Engineer: The target is an integrase from Pseudomonadaceae, possibly just one domain of it.
Target sequence: MPSRAKNRKPVRDVAKRVKRGHKAYVVPTPRNDAGWVAGQSFLERNHLLLLSVQVGIKRLWDQAVCIDLDNETLVDRLADLPKRGGKAVRRYTADSAYERDDGQQGVCESKPSAFLAKHGEKHALAKKILNKYGKSFTTLTEEQFTPVFISNLENLLKATSEGQRHHAELAIEKLHKALVHQQRWLTQALKQSAGLSNADIFFGLAHGVLCADLSQSLFDSNSWVEAAHGSLDHLVFVEL
Starting binder sequence: GKEILKAVSKILTELEKFFERYPNSLTKEIKKIMTDIADALLKILDENADDIDEEDLIDLEEDIYMLKVDVKLA

Co-folded model of the target and the binder:
């Protein structure tokens, strides 16, 4: 038995709530080789969902980057972190990590907006450490999320699945034909005129055929979509 | 102080388990009940703050607030 037994109470008991280590919230995503990522809270899940559909993100991981605040180093961003035999090192694991299409890498930390200031010194240190390795640090909060926005992100992610490619191609063809006649449409009018489903609208949004404000309802009687002309600017949800 | 922290943590854990099981089934009434319980837990912690380790108190308060955010977003 390790000699640590008599002093097993470290200065900090970082495992007091074992439940916090639980990855209950799964997001299927093509941006991870396993086909999914997982968060420890609904907020973290929603950020992973958002990052899964944000333009310019090539790869995404959950809890793959650990920052050693005392030695000012990074541990491998893979989820399999080494164990510490009773040593108390100031460290934490970033909630998500990403690689952009241009190769730039970074991490995101999901935090309730009310608790950003509490973590300011830790986050500033983490950012300095990451910047030494050429990586970005971004804090994400709940402030932009509504149930409507989350629902739109979920439908957008479904539209990007490999199994939907044939349906997406058909929808895009119909959309291009309708957009020759009119560049800006009430969503419901476009659907009726071109014989499109709600899913077909998301195929258009995902492929840069349509654009819209995804923070708003897309299918109300006064909702609009427009020709995107190949642009994916409407799929930039957070500044990284 | 330890007993209060442990009791609040246990109640919070059961709320978290419930949310994880039924995130798409939360009615307006259930969301209000969960939020009210979370607020009651925060009040209990505030009333006993002087008897609780500051780091443990802040960590648990943050966890309770995270649940409130999750419930709101559901």
């Amino acid at each position: 038995m390790p000699s640590r037994a008599k002093n097993r109470k470290p200065v900090r008991d970082v495992a007091k709530r074992v439940k916090r280590g639980h990855k209950a919230y799964v997001v299927p995503t093509p941006r991870n080789d396993a086909g999914w990522v997982a968060g420890q809270s609904f907020l973290e899940r929603n950020h992973l969902l958002l990052l899964s559909v944000q333009v310019g993100i090539k790869r995404l991981w959950d809890q793959a980057v650990c920052i050693d605040l005392d030695n000012e180093t990074l541990v491998d961003r893979l989820a399999d972190l080494p164990k510490r035999g009773g040593k108390a090192v100031r460290r934490y694991t970033a909630d998500s990590a990403y690689e952009r299409d241009d190769g730039q890498q970074g991490v995101c930390e999901s935090k309730p907006s009310a608790f950003l200031a509490k973590h300011g010194e830790k986050h500033a240190l983490a950012k300095k450490i990451l910047n030494k390795y050429g990586k970005s640090f971004t804090t994400l909060t709940e402030e932009q999320f509504t149930p409507v926005f989350i629902s739109n992100l979920e439908n957008l992610l479904k539209a990007t699945s490999e199994g939907q490619r044939h349906h997406a191609e058909l929808a895009i063809e119909k959309l291009h034909k309708a957009l020759v006649h009119q560049q800006r449409w009430l969503t419901q009018a476009l659907k009726q005129s071109a014989g499109l489903s709600n899913a077909d609208i998301f195929f258009g949004l995902a492929h840069g055929v349509l654009c819209a404000d995804l923070s708003q309802s897309l299918f109300d009687s006064n909702s609009w979509v427009e020709a995107a002309h190949g642009s994916l600017d409407h799929l930039v949800f957070v500044e990284l | 102080g330890k007993e209060i922290l442990k009791a609040v943590s246990k109640i919070l854990t059961e709320l978290e388990k419930f949310f994880e099981r039924y995130p798409n089934s939360l009615t307006k009434e259930i969301k209000k009940i969960m939020t009210d319980i979370a607020d009651a837990l925060l009040k209990i912690l505030d009333e006993n703050a002087d008897d609780i380790d500051e780091e443990d108190l802040i960590d648990l308060e943050e966890d309770i607030y995270m649940l409130k955010v999750d419930v709101k977003l559901a």
Nothing here has been tested in the lab: the structures and every effect on binding are a model's predictions. The first candidate makes two edits in the binder's helix 1, L5E and E16D. What do the old residues touch?

Analyst: Leu5 has no steady contact with the target. Glu16 forms a salt bridge with the target's Arg17. The candidate is predicted to impair binding, so the starting design remains the working design. Asp16 now pairs with the target's Arg20 and Lys23 instead, and neighbouring Ser9 and Thr13 lose their contacts with Arg17. Aspartate keeps the charge but is shorter, which may be why the grip on Arg17 slips. The two edits came together, so neither can be blamed alone.

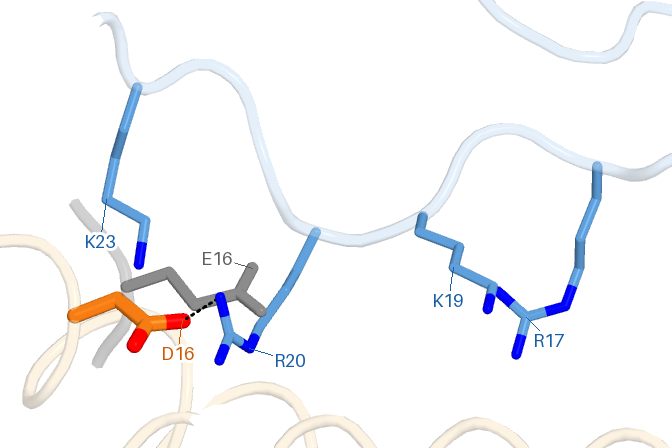
Close-up of E16D, with the old side chain in gray, the new one in orange and target residues including Arg17, Arg20 and Lys23 in blue. Throughout, dashed lines are the polar contacts of just the one model drawn; the description keeps to bonds found in a majority of the models.

Engineer: Next, T13D in helix 1 with D63W in helix 3. Both old residues face the target's Arg17, don't they?

Analyst: Yes, Thr13 through a hydrogen bond and Asp63 through a salt bridge. This pair scores below the working design and is dropped. Trp63 lies against the target's Lys19 and Arg20, while Asp13 only grazes Lys19. Glu16 also loses its salt bridge with Arg17. A likely factor is that tryptophan brings size but no negative charge to a strongly basic patch.

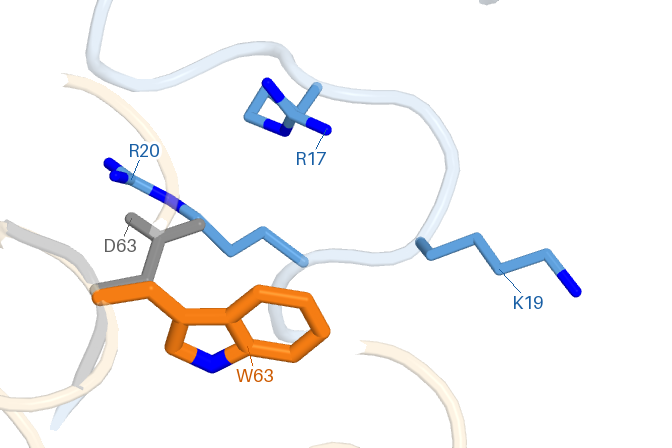
Close-up of D63W beside the target's Arg17, Lys19 and Arg20.

Engineer: Now the far end of helix 3: D70Q and L73F. What is there to disturb?

Analyst: Asp70 hydrogen-bonds to the backbone of the target's Phe42 and Leu43 and rests against Phe42. Leu73 sits among the target's Phe42, Leu43, Phe145 and Ile150. With both edits, the candidate is expected to be a much weaker binder, and the working design stands. The model no longer settles on a reliable pose, so there are no new contacts to interpret. Glutamine lacks aspartate's charge and phenylalanine is bulkier than leucine; either change could matter.

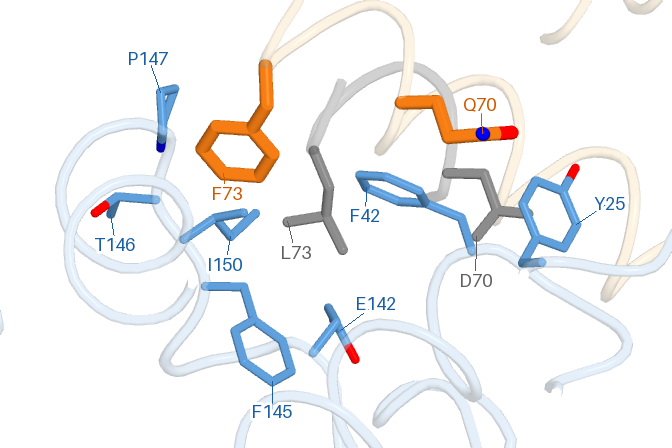
Close-up of L73F and D70Q near the target's Phe42, Phe145 and Ile150.

Engineer: F19A in helix 1 and E62D in helix 3 come next. One shrinks an aromatic and the other shortens an acid.

Analyst: Phe19 lies against the target's Tyr25 and Phe42. Glu62 has a salt bridge with Lys111, a hydrogen bond to His119 and contact with Phe115. The pair is predicted to impair binding badly, and it goes no further. Ala19 reaches nothing steadily, Asp62 keeps Lys111 and Phe115 but loses His119, and the whole pose shifts. Alanine is probably too small to replace the aromatic contact, though the shares of the two edits can't be separated.

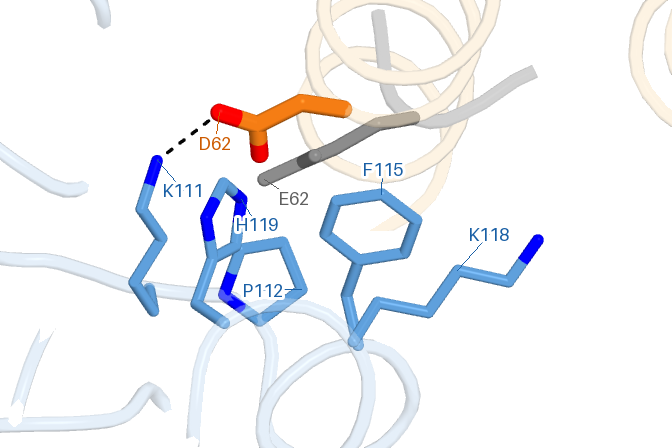
Close-up of E62D near the target's Lys111, Phe115 and His119.

Engineer: Position 63 again, this time D63Y, together with E55Y, also in helix 3. Does Glu55 do anything at the interface?

Analyst: Glu55 has no steady target contact; Asp63 still holds its salt bridge with the target's Arg17. The candidate scores far below the working design, which is kept. Tyr55 finds no steady contact either, and Tyr63 rests on the target's Val18. Ser9, Thr13 and Glu16 all lose Arg17. As with tryptophan, an uncharged aromatic at 63 gives up the charge pairing, a plausible part of the loss.

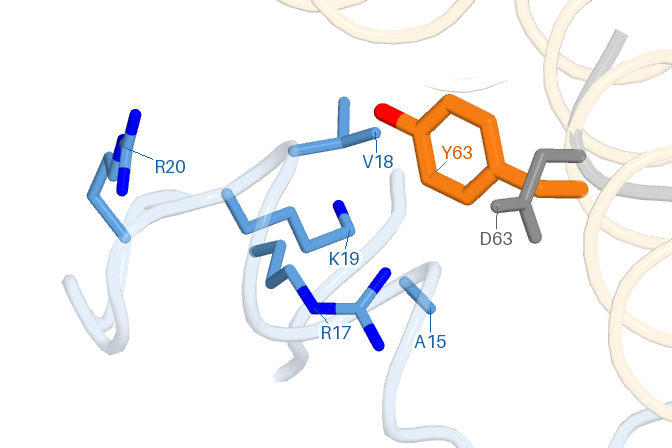
Close-up of D63Y near the target's Arg17, Val18 and Arg20.

Engineer: S9W in helix 1 and D70H in helix 3?

Analyst: Ser9 touches the target's Arg17, and Asp70 makes the backbone hydrogen bonds to Phe42 and Leu43 described earlier. The two edits together are expected to give a much weaker binder, so neither is adopted. Trp9 moves onto the target's Lys16. His70 still touches Phe42 and Leu43 but without the hydrogen bonds, and the pose shifts. Losing those bonds is a reasonable suspect, but the tryptophan may contribute too.

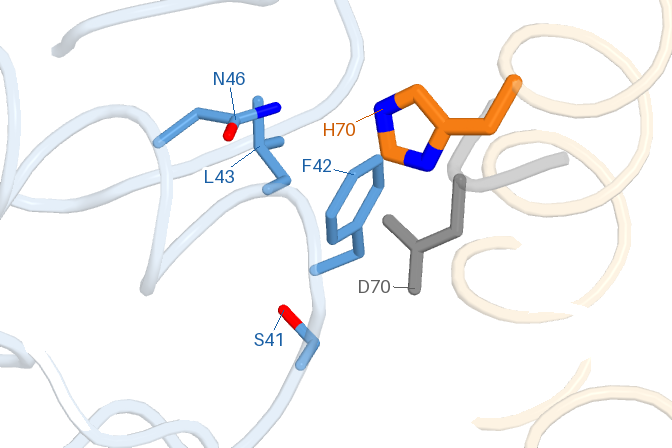
Close-up of D70H near the target's Ser41, Phe42 and Leu43.

Engineer: Back to position 19 with F19H, plus P23M in the loop after helix 1.

Analyst: Phe19 touches the target's Tyr25 and Phe42, while Pro23 has no steady contact. This candidate is predicted to improve binding and becomes the working design. His19 keeps both aromatic contacts and adds a hydrogen bond to Tyr25. Met23 now reaches the same two target residues, and the backbone of binder Glu20 also hydrogen-bonds to Tyr25. Histidine is both aromatic and polar, which may suit this spot, but the gain belongs to the pair.

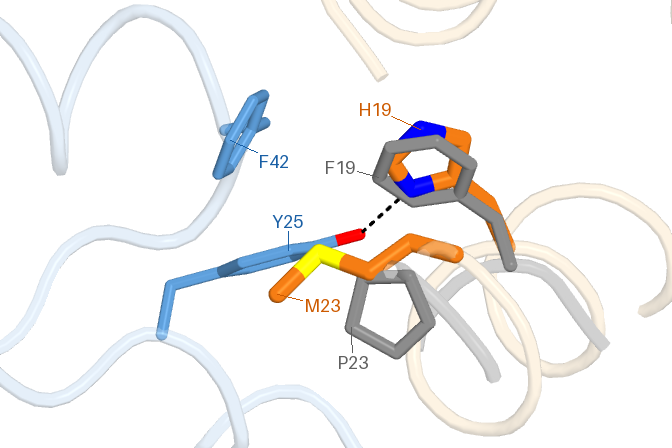
Close-up of F19H and P23M beside the target's Tyr25 and Phe42.

Engineer: From that design, a single edit near the end of helix 3: L73V. Its neighbours are still greasy?

Analyst: Mostly; Leu73 lies against the target's Phe42, Leu43 and Phe145. Trimming it is predicted to impair binding severely, and the edit is rejected. Val73 touches Phe42 and Ile150 but loses Leu43 and Phe145. Here the edit stands alone, so the drop is its own. The likely reason is size: valine is smaller and fills less of the pocket.

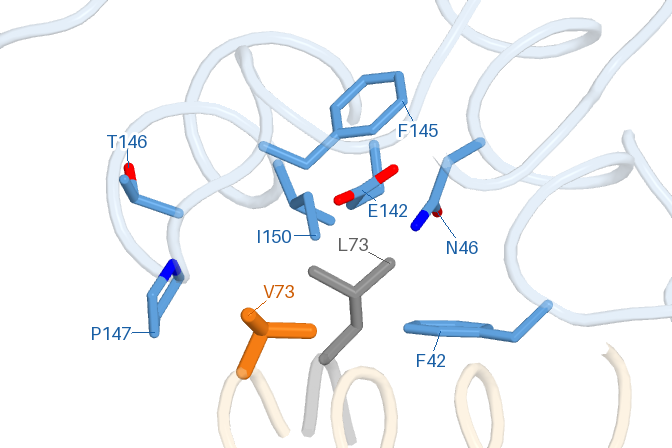
Close-up of L73V near the target's Phe42, Phe145 and Ile150.

Engineer: S9D in helix 1 and E62L in helix 3. The second discards a charged residue that has partners.

Analyst: It does: Glu62 has a salt bridge with the target's Lys111 and a hydrogen bond to His119, and it touches Phe115. Ser9 merely rests on Arg17. Even so, the candidate scores above the working design and replaces it. Asp9 adds a salt bridge with Arg17. Leu62 lies against Pro112 and Phe115, and binder Ile58 gains contact with Phe115. An acid facing arginine and a greasy side chain facing greasy neighbours both make sense, but nothing shows which edit matters more.

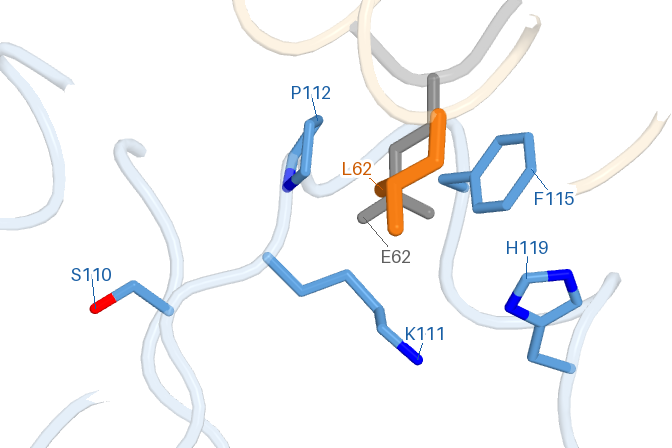
Close-up of E62L near the target's Lys111, Pro112 and Phe115.

Engineer: Then two subtle swaps in helix 3, I58M and L62I. All four side chains are greasy.

Analyst: Ile58 touches the target's Phe115 and His119; Leu62 touches Pro112 and Phe115. The candidate is expected to be a far weaker binder, and the working design is unchanged. Met58 keeps only Phe115, while Ile62 trades Pro112 for His119. Binder Glu61 also loses its salt bridge with the target's Lys118. Shape may matter here as well as greasiness, but these contacts don't fully explain so large a drop.

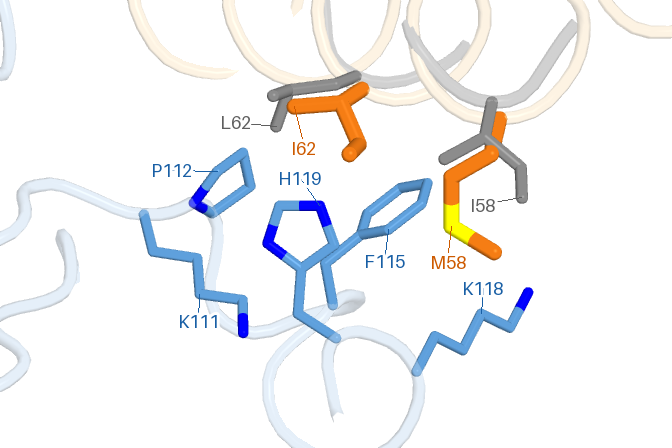
Close-up of L62I and I58M near the target's Pro112, Phe115 and His119.

Engineer: Position 58 again with I58T, joined by L60F, also in helix 3.

Analyst: Ile58 still spans the target's Phe115 and His119, and Leu60 only brushes Arg17. The pair scores below the working design and is set aside. Thr58 keeps Phe115 but not His119, and Phe60 leans on Arg20. Binder Asp9 and Glu16 switch their salt bridges from Arg17 to Arg20. Threonine is more polar than isoleucine, a possible handicap beside Phe115, though L60F may share the blame.

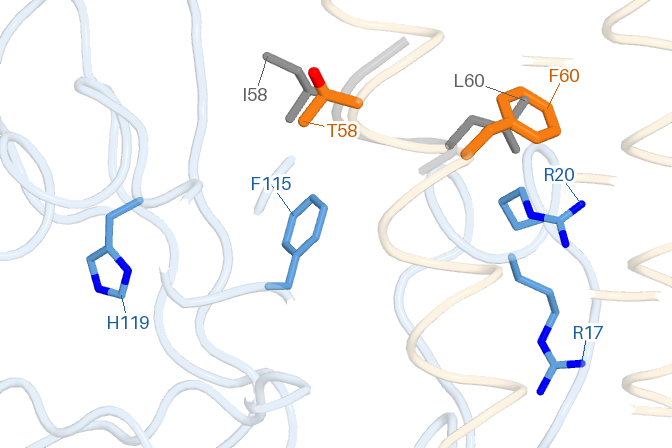
Close-up of I58T and L60F near the target's Arg17, Arg20 and Phe115.

Engineer: What about removing acids from helix 3, with E61A and D63R?

Analyst: Glu61 pairs with the target's Lys118 and touches Phe115; Asp63 pairs with Arg17. The candidate is predicted to impair binding, so both acids stay. Ala61 keeps only Phe115, and Arg63 has no steady contact. Asp9 and Glu16 lose their salt bridges with Arg17 as well. Placing a positive charge near the target's arginines probably causes repulsion, while alanine cannot pair with Lys118.

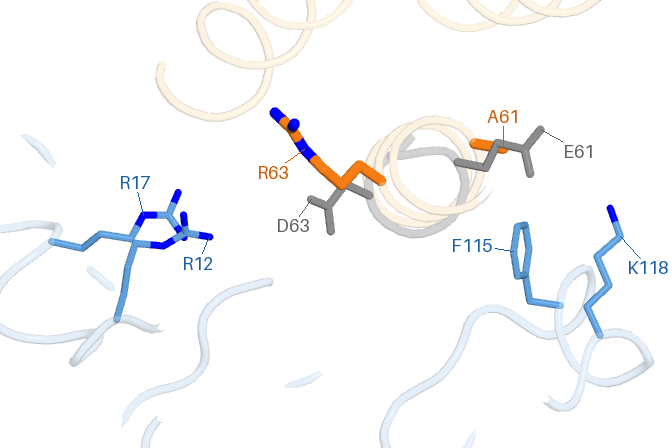
Close-up of E61A and D63R near the target's Arg17, Phe115 and Lys118.

Engineer: Y65F, alone, in the middle of helix 3. It removes one hydroxyl.

Analyst: Tyr65 lies against the target's Pro112, Ala114 and Phe115. The edit is predicted to improve binding, and it is carried forward. Phe65 keeps all three contacts and adds one with Lys118. With no partner edit, the gain is its own. The old hydroxyl had no recorded hydrogen bond to the target, so a less polar ring may simply suit this largely greasy surface better.

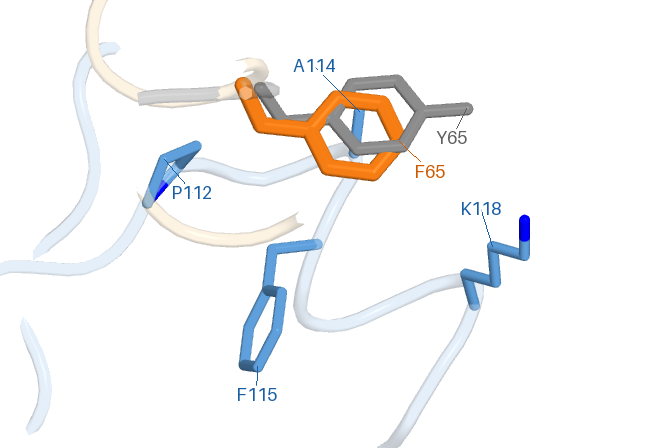
Close-up of Y65F near the target's Pro112, Phe115 and Lys118.

Engineer: Another single edit in helix 3: L57Y. Is Leu57 in contact with anything?

Analyst: Nothing steady on the target. The candidate scores level with the working design, so it isn't adopted. Tyr57 just grazes the target's Lys118, while binder Asp46 loses its salt bridge with that lysine and Phe65 loses its contact there. A weak new touch offset by small losses would fit a neutral result.

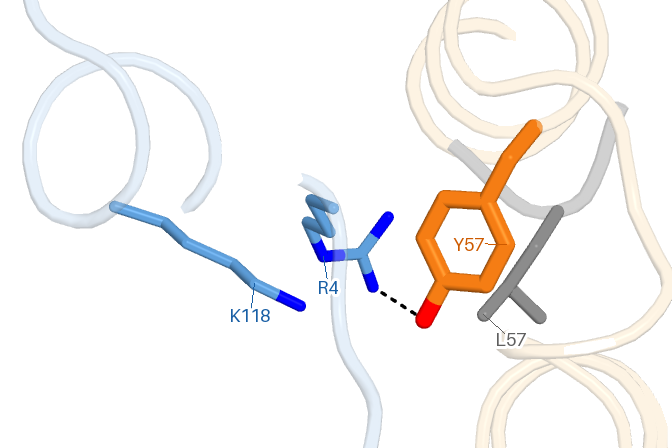
Close-up of L57Y near the target's Arg4 and Lys118.

Engineer: The same L57Y, now with H19F, which restores the original aromatic in helix 1.

Analyst: His19 hydrogen-bonds to the target's Tyr25 and touches Phe42; Leu57 is still idle. Together the edits are expected to make a far weaker binder, and His19 stays. No dependable pose emerges. Since L57Y alone is neutral, suspicion falls on H19F. Phenylalanine's side chain cannot make the hydrogen bond, but the starting design held a pose with Phe19, so that loss alone doesn't explain the size of the drop.

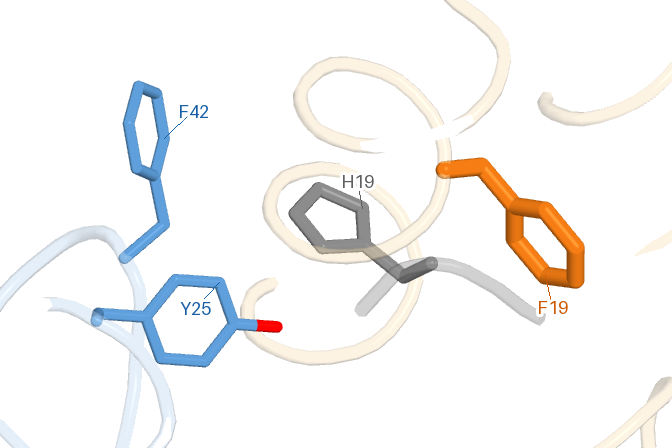
Close-up of H19F, laid onto the earlier design's pose, beside the target's Tyr25 and Phe42.

Engineer: In helix 3, L60E and L62F: an acid near arginine and a larger greasy group.

Analyst: Leu60 only skims the target's Arg17, and Leu62 touches Lys111, Pro112 and Phe115. The pair scores far below the working design and is discarded. Glu60 does gain a salt bridge with Arg17, and Phe62 keeps all three old contacts. But the pose shifts, costing Asp46 its salt bridge with Lys118, Ile58 its contact with Phe115 and Glu61 its hydrogen bond to His119. The bulkier Phe62 may force that shift, though this is uncertain.

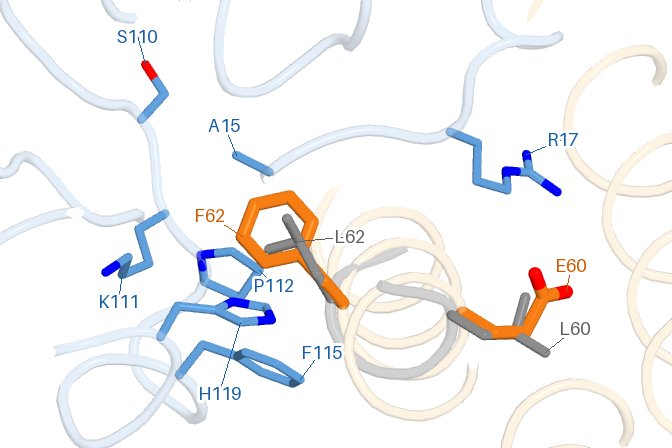
Close-up of L62F and L60E near the target's Arg17, Pro112 and Phe115.

Engineer: E61D and L62D, side by side in helix 3?

Analyst: Glu61 has a salt bridge with the target's Lys118 and a hydrogen bond to His119; Leu62 has the three contacts just named. This candidate is predicted to impair binding heavily, leaving the working design as it was. The model finds no trustworthy pose. A charged Asp62 probably sits poorly against Pro112 and Phe115, and Asp61 is shorter than glutamate, but the two effects can't be divided.

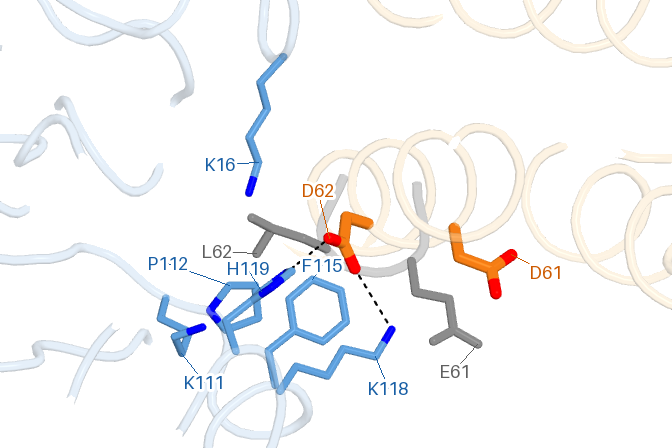
Close-up of L62D and E61D near the target's Phe115, Lys118 and His119.

Engineer: So which design is best overall?

Analyst: The one carrying S9D, F19H, P23M, E62L and Y65F. It is predicted to bind far better than the start, with a confidently modelled interface.
Final binder sequence: GKEILKAVDKILTELEKFHERYMNSLTKEIKKIMTDIADALLKILDENADDIDEEDLIDLELDIFMLKVDVKLA

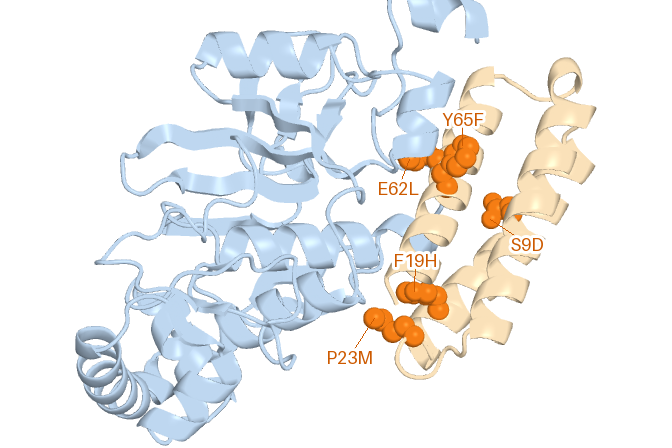
The whole final complex, with the target in pale blue, the binder in pale orange and the side chains that differ from the start as orange spheres.

Engineer: What does this target want from a binder?

Analyst: The predictions favor three things. First, acids facing its basic patch: Asp9, Glu16 and Asp63 on the target's Arg17, with Glu61 on Lys118. Tryptophan, tyrosine and arginine at 63 all came with losses, though always beside another edit.

Second, well-fitted greasy side chains along helix 3. Leu73 suits the pocket around Phe42 and Phe145; valine alone fails badly there, and phenylalanine fails in a pair. Phe65 beats tyrosine on its own. Leu62 and Ile58 suit the surface around Phe115, where every replacement tried falls short, always in combination. So avoid assuming that any greasy residue will do.

Third, side chains that combine contact with hydrogen bonding. His19 is favored beside Tyr25 and Phe42, with Met23 as a likely helper. Asp70 should keep its bonds to the backbone of Phe42 and Leu43; glutamine and histidine both came with large losses, again in pairs.

Finally, don't count a new contact as a gain in itself. Glu60 wins a salt bridge with Arg17 in a candidate that still falls far behind, so check what the rest of the interface gives up.